The surface this binder covers on its target, a bacterial addiction module antidote protein, runs from an extended N-terminal segment onto helices bearing both hydrophobic and acidic side chains.

The target sequence is: MTKKASRPFDKTSKELLENPKVAAMYLEEILEDGDMELFTAALKDVADARVGSMTSLSKKTHLNREQLYKTLSKKGNPRLETLAKVLHAVGLRISVTPEATV

The starting design, a 76-residue minibinder, is: SPPDEIKKEVFRSGDQLYVQVRKGGVTRVFRLPVPPEILAKFPEDAEPDDPDGFTPEENKRLAAAYAAAKAAAANQ

Modelled complex:
């Protein structure tokens, strides 16, 4: 029997992303890649793990639930203001750092 | 649709946890920096009774690809 050395992320994401340091690093790794579809999907993963549902996130952010659903979908393109509100609701904040270049 | 589908799997290689992300037939690997207490919850070897999933050898190749990509980016 072949050993399984990987797990579906969906089965473990809540356990991993409940930790705010892990959630922040996860988002930073994916944002550095630059693919916004991957980033908005990752943001939804974090919101699911730390808040639980789109309804709860809407209540915490005081934002329209339908707007949040669209924004956090794979094809979402959140305004910076919306992103900041969502991140705050999950216990994170935006910061900028100098790029490590040669 | 298959091009829009994003699939993610978590694996451990050495002292690092990674997420493999597949989108539209393209595979990317991200390091998931976790505290030691979380890493300990993911044994390096898979459970022997699971016939599906990635092998440890596949995970090592993916982790090496991540390291190579990070090294290339650092030299840009």
């Amino acid at each position: 029997m072949t050993k399984k050395a990987s797990r579906p992320f969906d089965k473990t994401s809540k356990e991993l992303l409940e930790n705010p340091k892990v959630a922040a690093m996860y988002l930073e790794e994916i944002l550095e890649d630059g693919d916004m579809e991957l980033f908005t999907a990752a943001l939804k993963d974090v919101a699911d793990a730390r808040v639980g549902s789109m309804t709860s996130l809407s209540k915490k952010t005081h934002l329209n639930r339908e707007q949040l659903y669209k924004t956090l979908s794979k094809k979402g393109n959140p305004r910076l203001e919306t992103l900041a509100k969502v991140l705050h609701a999950v216990g994170l904040r935006i910061s900028v750092t100098p790029e490590a270049t040669v | 649709s298959p091009p829009d589908e994003i699939k993610k799997e978590v694996f451990r290689s050495g002292d690092q946890l990674y997420v493999q992300v597949r989108k539209g037939g393209v595979t990317r690997v991200f390091r998931l920096p976790v505290p030691p207490e979380i890493l300990a919850k993911f044994p390096e070897d898979a459970e022997p009774d699971d016939p599906d999933g990635f092998t440890p050898e596949e995970n090592k190749r993916l982790a090496a690809a991540y390291a190579a990509a990070k090294a290339a980016a650092a030299n840009q």

All structures and binding effects here are computed predictions, and none has been measured. Each mutant is made from the parent, meaning the best design so far, and its substitutions are carried forward only if it improves on that parent.

Binder V34, in a loop, rests against target V22. Does V34L make this a weaker binder?

Not weaker, just about equivalent in the prediction. Leucine still touches target V22, so its extra carbon seems to add little.

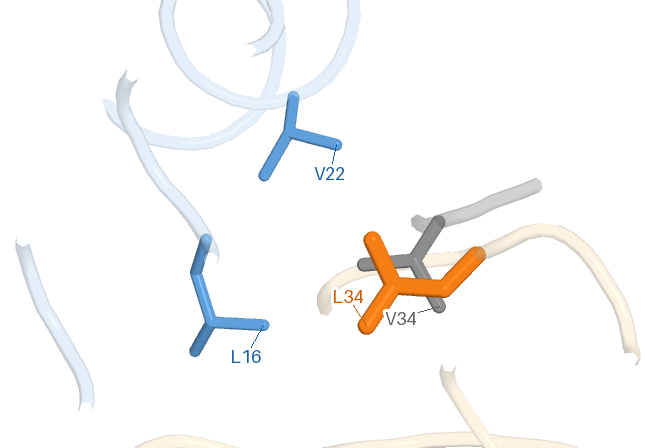
V34L is shown by target L16 and V22, with the old side chain gray, the new one orange and target residues blue. Here and below, any dashes link polar atoms that lie close in one sampled model; the description keeps to bonds found in a majority of the models.

Binder F30, on the third strand, lies against target E29, I30, D33 and L38. Does F30A favor or disfavor binding?

It is predicted to do neither. Alanine retains only target E29, and the contacts do not explain why losing so broad a patch is tolerated.

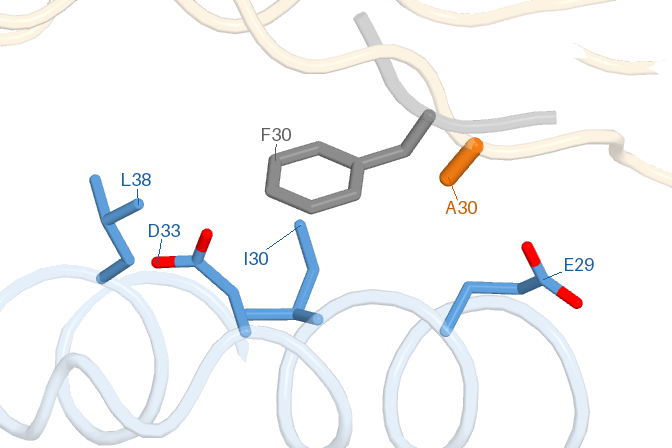
F30A is shown with target E29, I30, D33 and L38.

Binder T55, in a loop, just grazes target A5. Should we expect T55W to leave binding intact, or change it?

Expect a change for the worse. Tryptophan finds no stable partner, and binder A46 loses target K3 and K4. The large ring may disturb how the target's N-terminal segment lies.

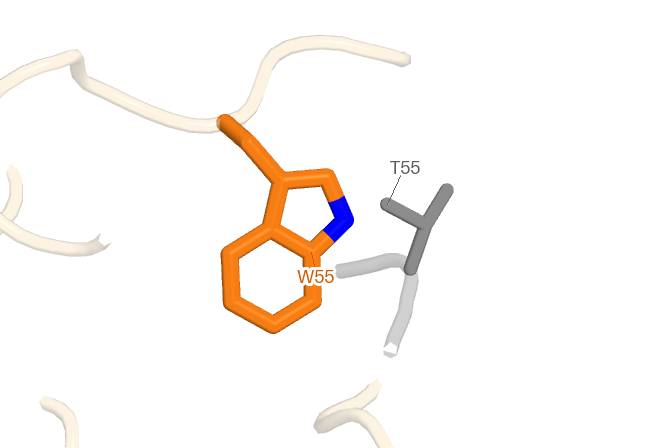
T55W is shown with the old binder laid onto the new pose.

Binder K70, on the second helix, forms a salt bridge with target E32. In which direction does K70T push binding?

Nowhere; predicted binding stays about level. Threonine has no lasting target contact. The bridge may be worth little, as is common where water competes for the charges.

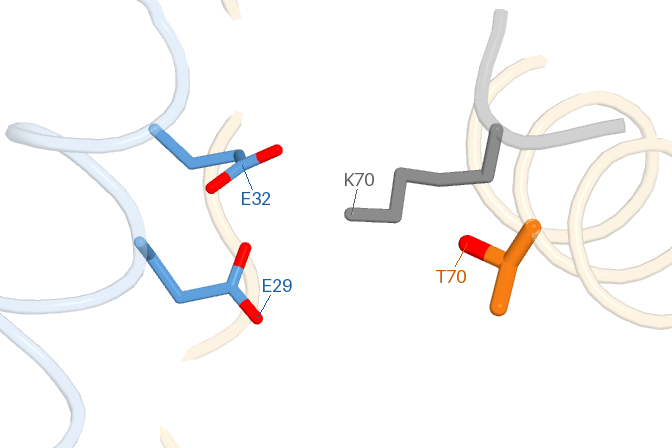
K70T is shown with target E29 and E32.

Binder T55 still sits at the fringe of target A5. Does T55Y weaken binding?

No, the modelled binding is much the same. Tyrosine brushes target A5 as lightly as threonine does, apparently adding no useful surface.

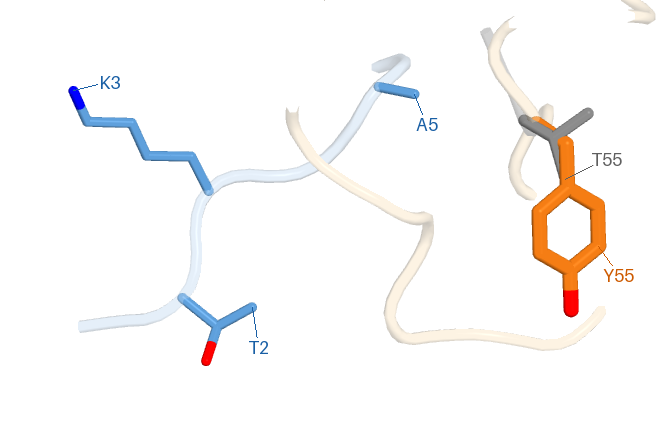
T55Y is shown with target T2, K3 and A5.

In the binder's long loop, A46 touches target K3 and K4, while G53 skims target S6. Does A46Q+G53D help or hinder binding?

It hinders predicted binding. Binder D53 gains a salt bridge with target K4, but Q46 has no steady partner, and binder P56 and N59 lose target A5. These losses may outweigh the new charge pair, though neither substitution can be blamed alone.

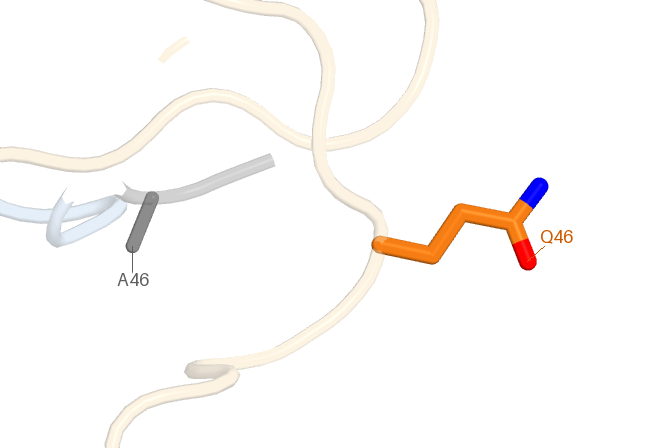
A46Q is shown with the old binder superimposed on the new pose.

Binder Y66, on the second helix, leans on target E29 and hydrogen-bonds to it. Should Y66E leave binding intact?

Yes, it is expected to stay roughly intact. The glutamate puts a negative charge near target E29, which would ordinarily be unfavorable, so the contacts leave this tolerance unexplained.

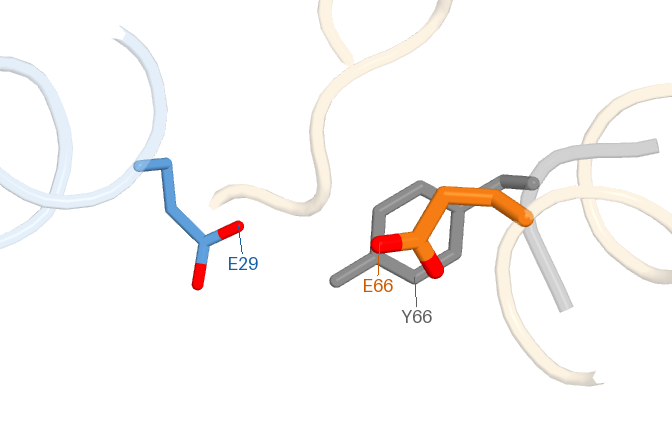
Y66E is shown with target E29.

Binder E9, on the first strand, touches target S6 and R7 and hydrogen-bonds to the serine. Which way does E9I move binding?

Neither way, in the prediction. Isoleucine gives up the hydrogen bond but still meets both residues. New contacts, including binder V10 with target T12, may compensate.

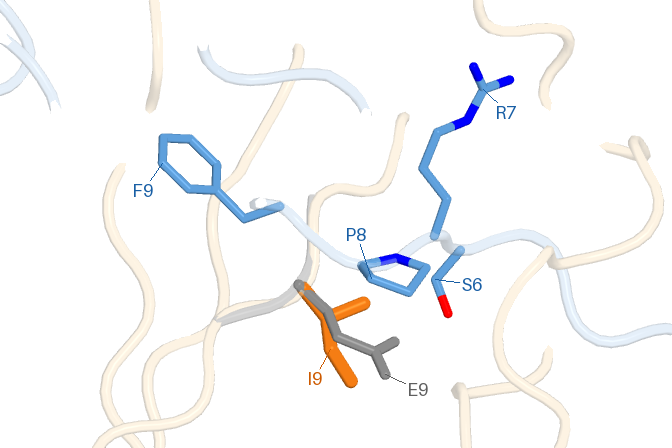
E9I is shown with target S6, R7, P8 and F9.

Binder P33, in a loop, touches target M25, and binder P56, on the second helix, touches target A5. Is P33Y+P56W a weaker binder?

Not weaker; it is computed to be about equal. Each aromatic ring keeps the partner of the proline it replaces, and gains and losses elsewhere may cancel.

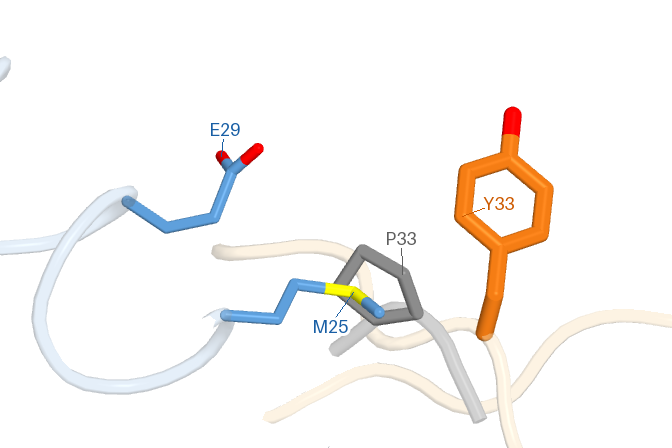
P33Y is shown with target M25 and E29.

Binder T27, on the third strand, has no regular target contact, while binder P33 meets target M25. Does T27V+P33V favor or disfavor binding?

It favors predicted binding, and this mutant becomes the parent. Binder V27 remains off the interface and V33 keeps target M25, while binder R28 settles against target D33 and binder D50 against target P8. Valine suits extended backbone and may steady the sheet, but neither substitution is tested alone.

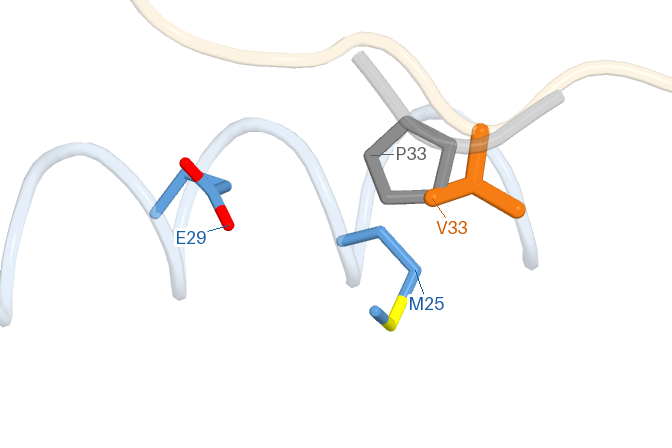
P33V is shown with target M25 and E29.

Binder D50, in the long loop, now rests on target P8. Should we expect D50W to preserve binding, or alter it?

Expect it to alter binding for the worse. Tryptophan does not hold that contact, and binder E9 loses its hydrogen bond to the backbone of target R7. The loop may be unable to accommodate such bulk in its present shape.

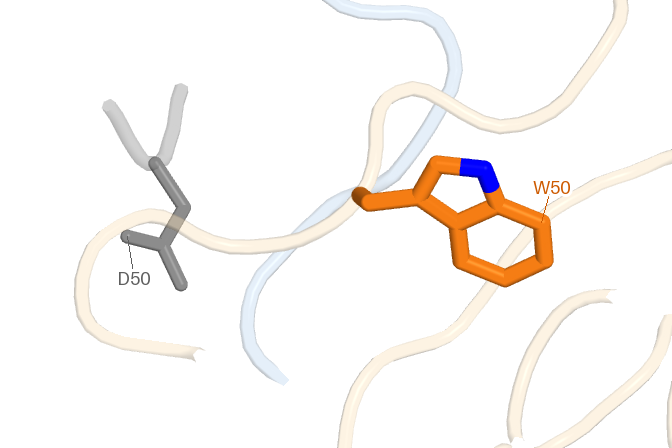
D50W is shown with the old binder overlaid on the new pose.

In this parent, binder T55 lightly brushes target T2, K3, K4 and A5. In which direction does T55Y push binding here?

Downward, by prediction. Tyrosine makes no lasting contact, and hydrogen bonds from binder E9 to target R7 and binder R31 to target E29 disappear. The same substitution is neutral in the starting design, so its cost seems to depend on the surrounding interface.

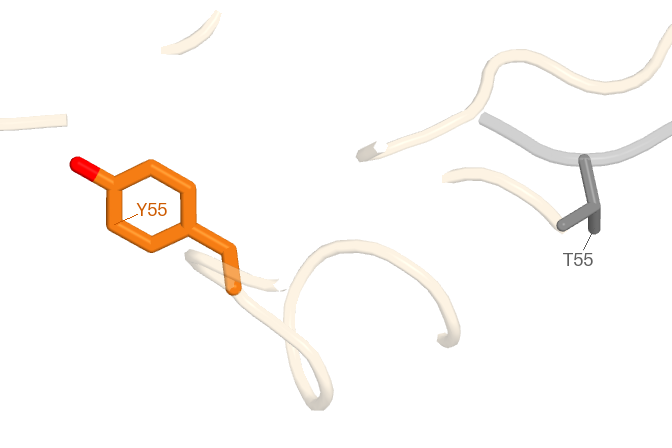
T55Y is shown with the old binder laid over the new pose.

Binder K8, on the first strand, pairs its backbone with target F9, lies against that ring, hydrogen-bonds to target Y26 and forms a salt bridge with target D45. Binder D50 touches target P8. Does K8I+D50S make a weaker binder?

Yes, a far weaker one in the prediction, and the pose shifts. Binder I8 touches target F9 and Y26 but makes none of lysine's polar bonds, and S50 leaves target P8. Losing the lysine's network is a plausible cause, although D50S may share the blame.

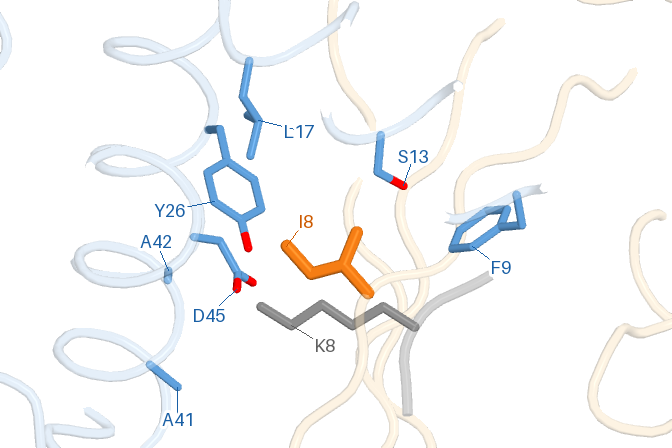
K8I is shown with target residues including F9, Y26 and D45.

Binder F42, in the long loop, nestles against target R7, T12 and L16. Does F42Y work for or against binding?

It works for predicted binding and is carried into the parent. The ring keeps target R7 and L16 and now hydrogen-bonds to target T12, while binder V19 gains target Y26. Tyrosine probably suits this site by preserving aromatic packing while offering threonine a polar partner.

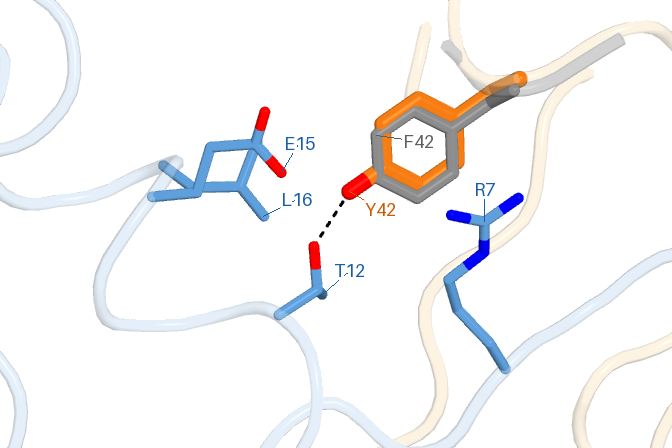
F42Y is shown with target R7, T12, E15 and L16.

Binder R28, on the third strand, touches target D33 and L38 and forms a salt bridge with the aspartate. Should R28K leave binding intact, or change it?

It changes modelled binding for the worse. Lysine keeps the bridge but no longer reaches target L38, suggesting that arginine's length and flat end matter alongside its charge.

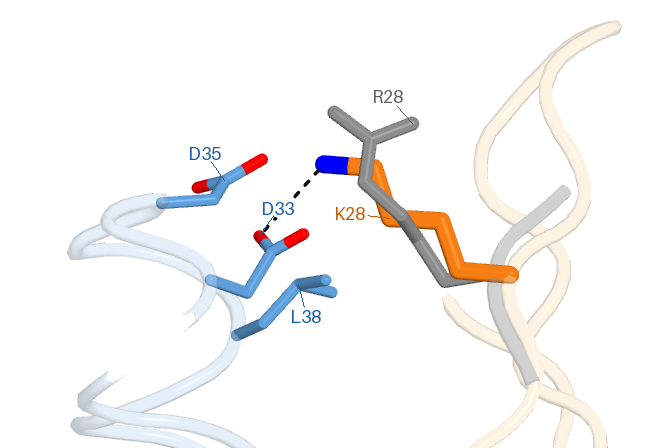
R28K is shown with target D33, D35 and L38.

Binder D49, in the long loop, lies against target R7 in a salt bridge. Which way does D49E send binding?

Predicted binding goes down. Glutamate touches target K4 instead, while binder P48 and G53 lose their hold on that lysine. One extra methylene seems enough to rearrange the loop's contacts.

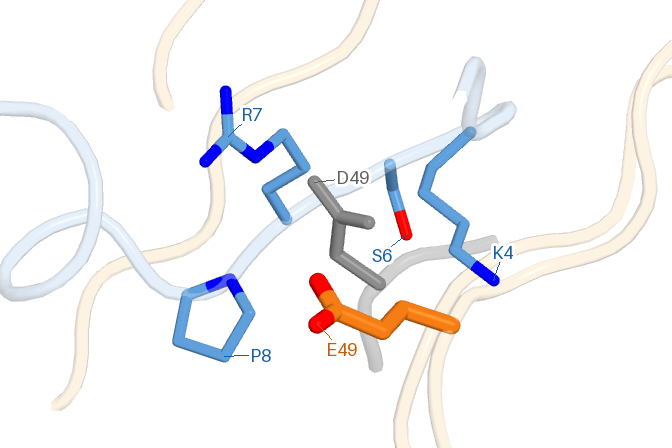
D49E is shown with target K4, S6, R7 and P8.

Binder I6, on the first strand, contacts target L38 and K74, and binder E44, in the long loop, scarcely reaches target A5. Does I6V+E44L weaken binding?

Yes, it is predicted to. The shorter V6 keeps target L38 but loses K74, L44 gains nothing, and binder D49 parts from target R7. Either loss could matter, and the two substitutions cannot be separated.

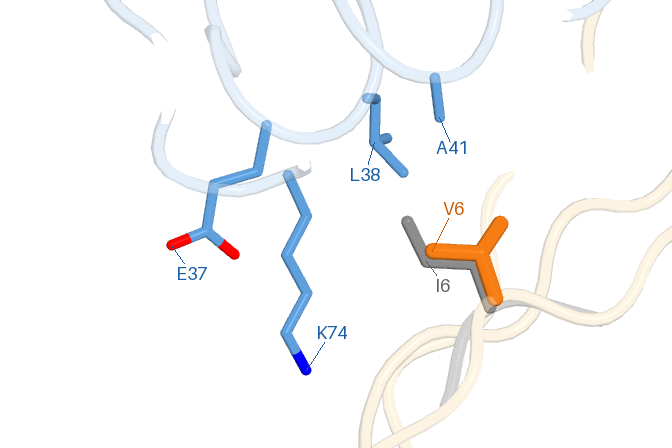
I6V is shown with target E37, L38, A41 and K74.

In this parent, binder E9, on the first strand, touches target S6 and R7, hydrogen-bonding to the serine and to the arginine's backbone. Should we expect E9Y to leave binding intact, or change it?

Expect it to change binding for the worse. Tyrosine lies against target R7 and P8 but makes neither hydrogen bond, and binder V19, F30 and R31 lose contacts with the target's helices. Since E9I is tolerated in the starting design without the bond to target S6, the ring's bulk or the altered parent may matter more than that bond alone.

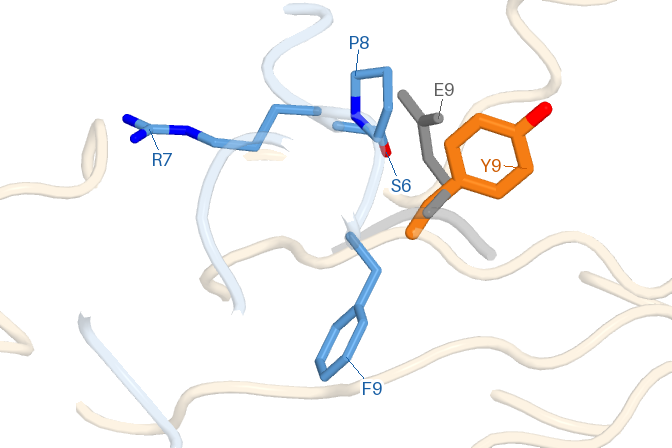
E9Y is shown with target S6, R7, P8 and F9.

Binder P48, in the long loop, sits against target K4. Does P48I favor or disfavor binding?

It favors computed binding and is kept. Isoleucine forms a backbone-to-backbone hydrogen bond with target K4 and touches target S6 and R7, and the backbone of binder P51 also bonds to target K4. Replacing proline frees the backbone and supplies an amide hydrogen, which may permit this pairing and outweigh the lost bridge between binder D49 and target R7.

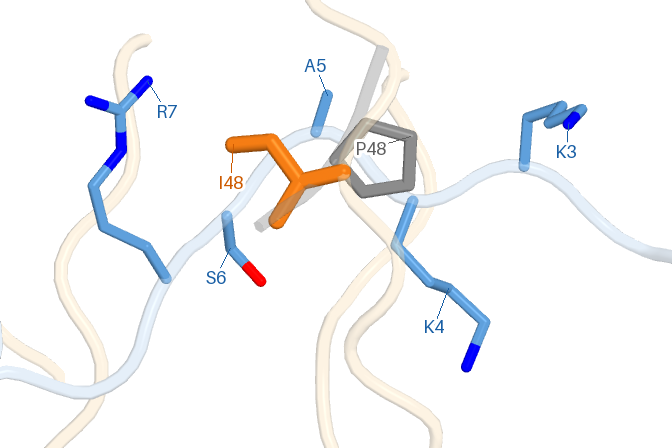
P48I is shown with target K3, K4, A5, S6 and R7.

The best design overall carries T27V+P33V+F42Y+P48I. It is predicted to bind far better than the start, and its interface is modelled with confidence.

Its sequence is: SPPDEIKKEVFRSGDQLYVQVRKGGVVRVFRLVVPPEILAKYPEDAEIDDPDGFTPEENKRLAAAYAAAKAAAANQ

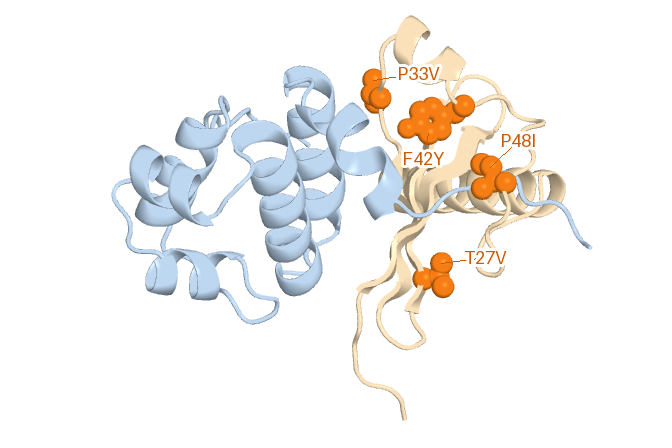
The final complex is shown with the target pale blue, the binder pale orange and the side chains that differ from the start as orange spheres.

Against this target, the predictions favor a binder that pairs its backbone with the extended N-terminal segment, as binder K8, V10, I48 and F54 do. They favor isoleucine over proline at binder position 48, a tyrosine at 42 that packs while bonding to target T12, and an arginine at 28 that spans target D33 and L38. Valines at binder positions 27 and 33 are favored as a pair. Binder K8, reaching target Y26 and D45, and binder I6, reaching target L38 and K74, also look worth keeping, though each is changed only alongside another residue.

The predictions argue against large aromatic rings at binder positions 9, 50 and 55, where they are neutral at best, and against assuming that a swap of like charges, such as R28K or D49E, is harmless. Binder positions 30, 34, 66 and 70 appear more forgiving, at least for the substitutions tried in the starting design.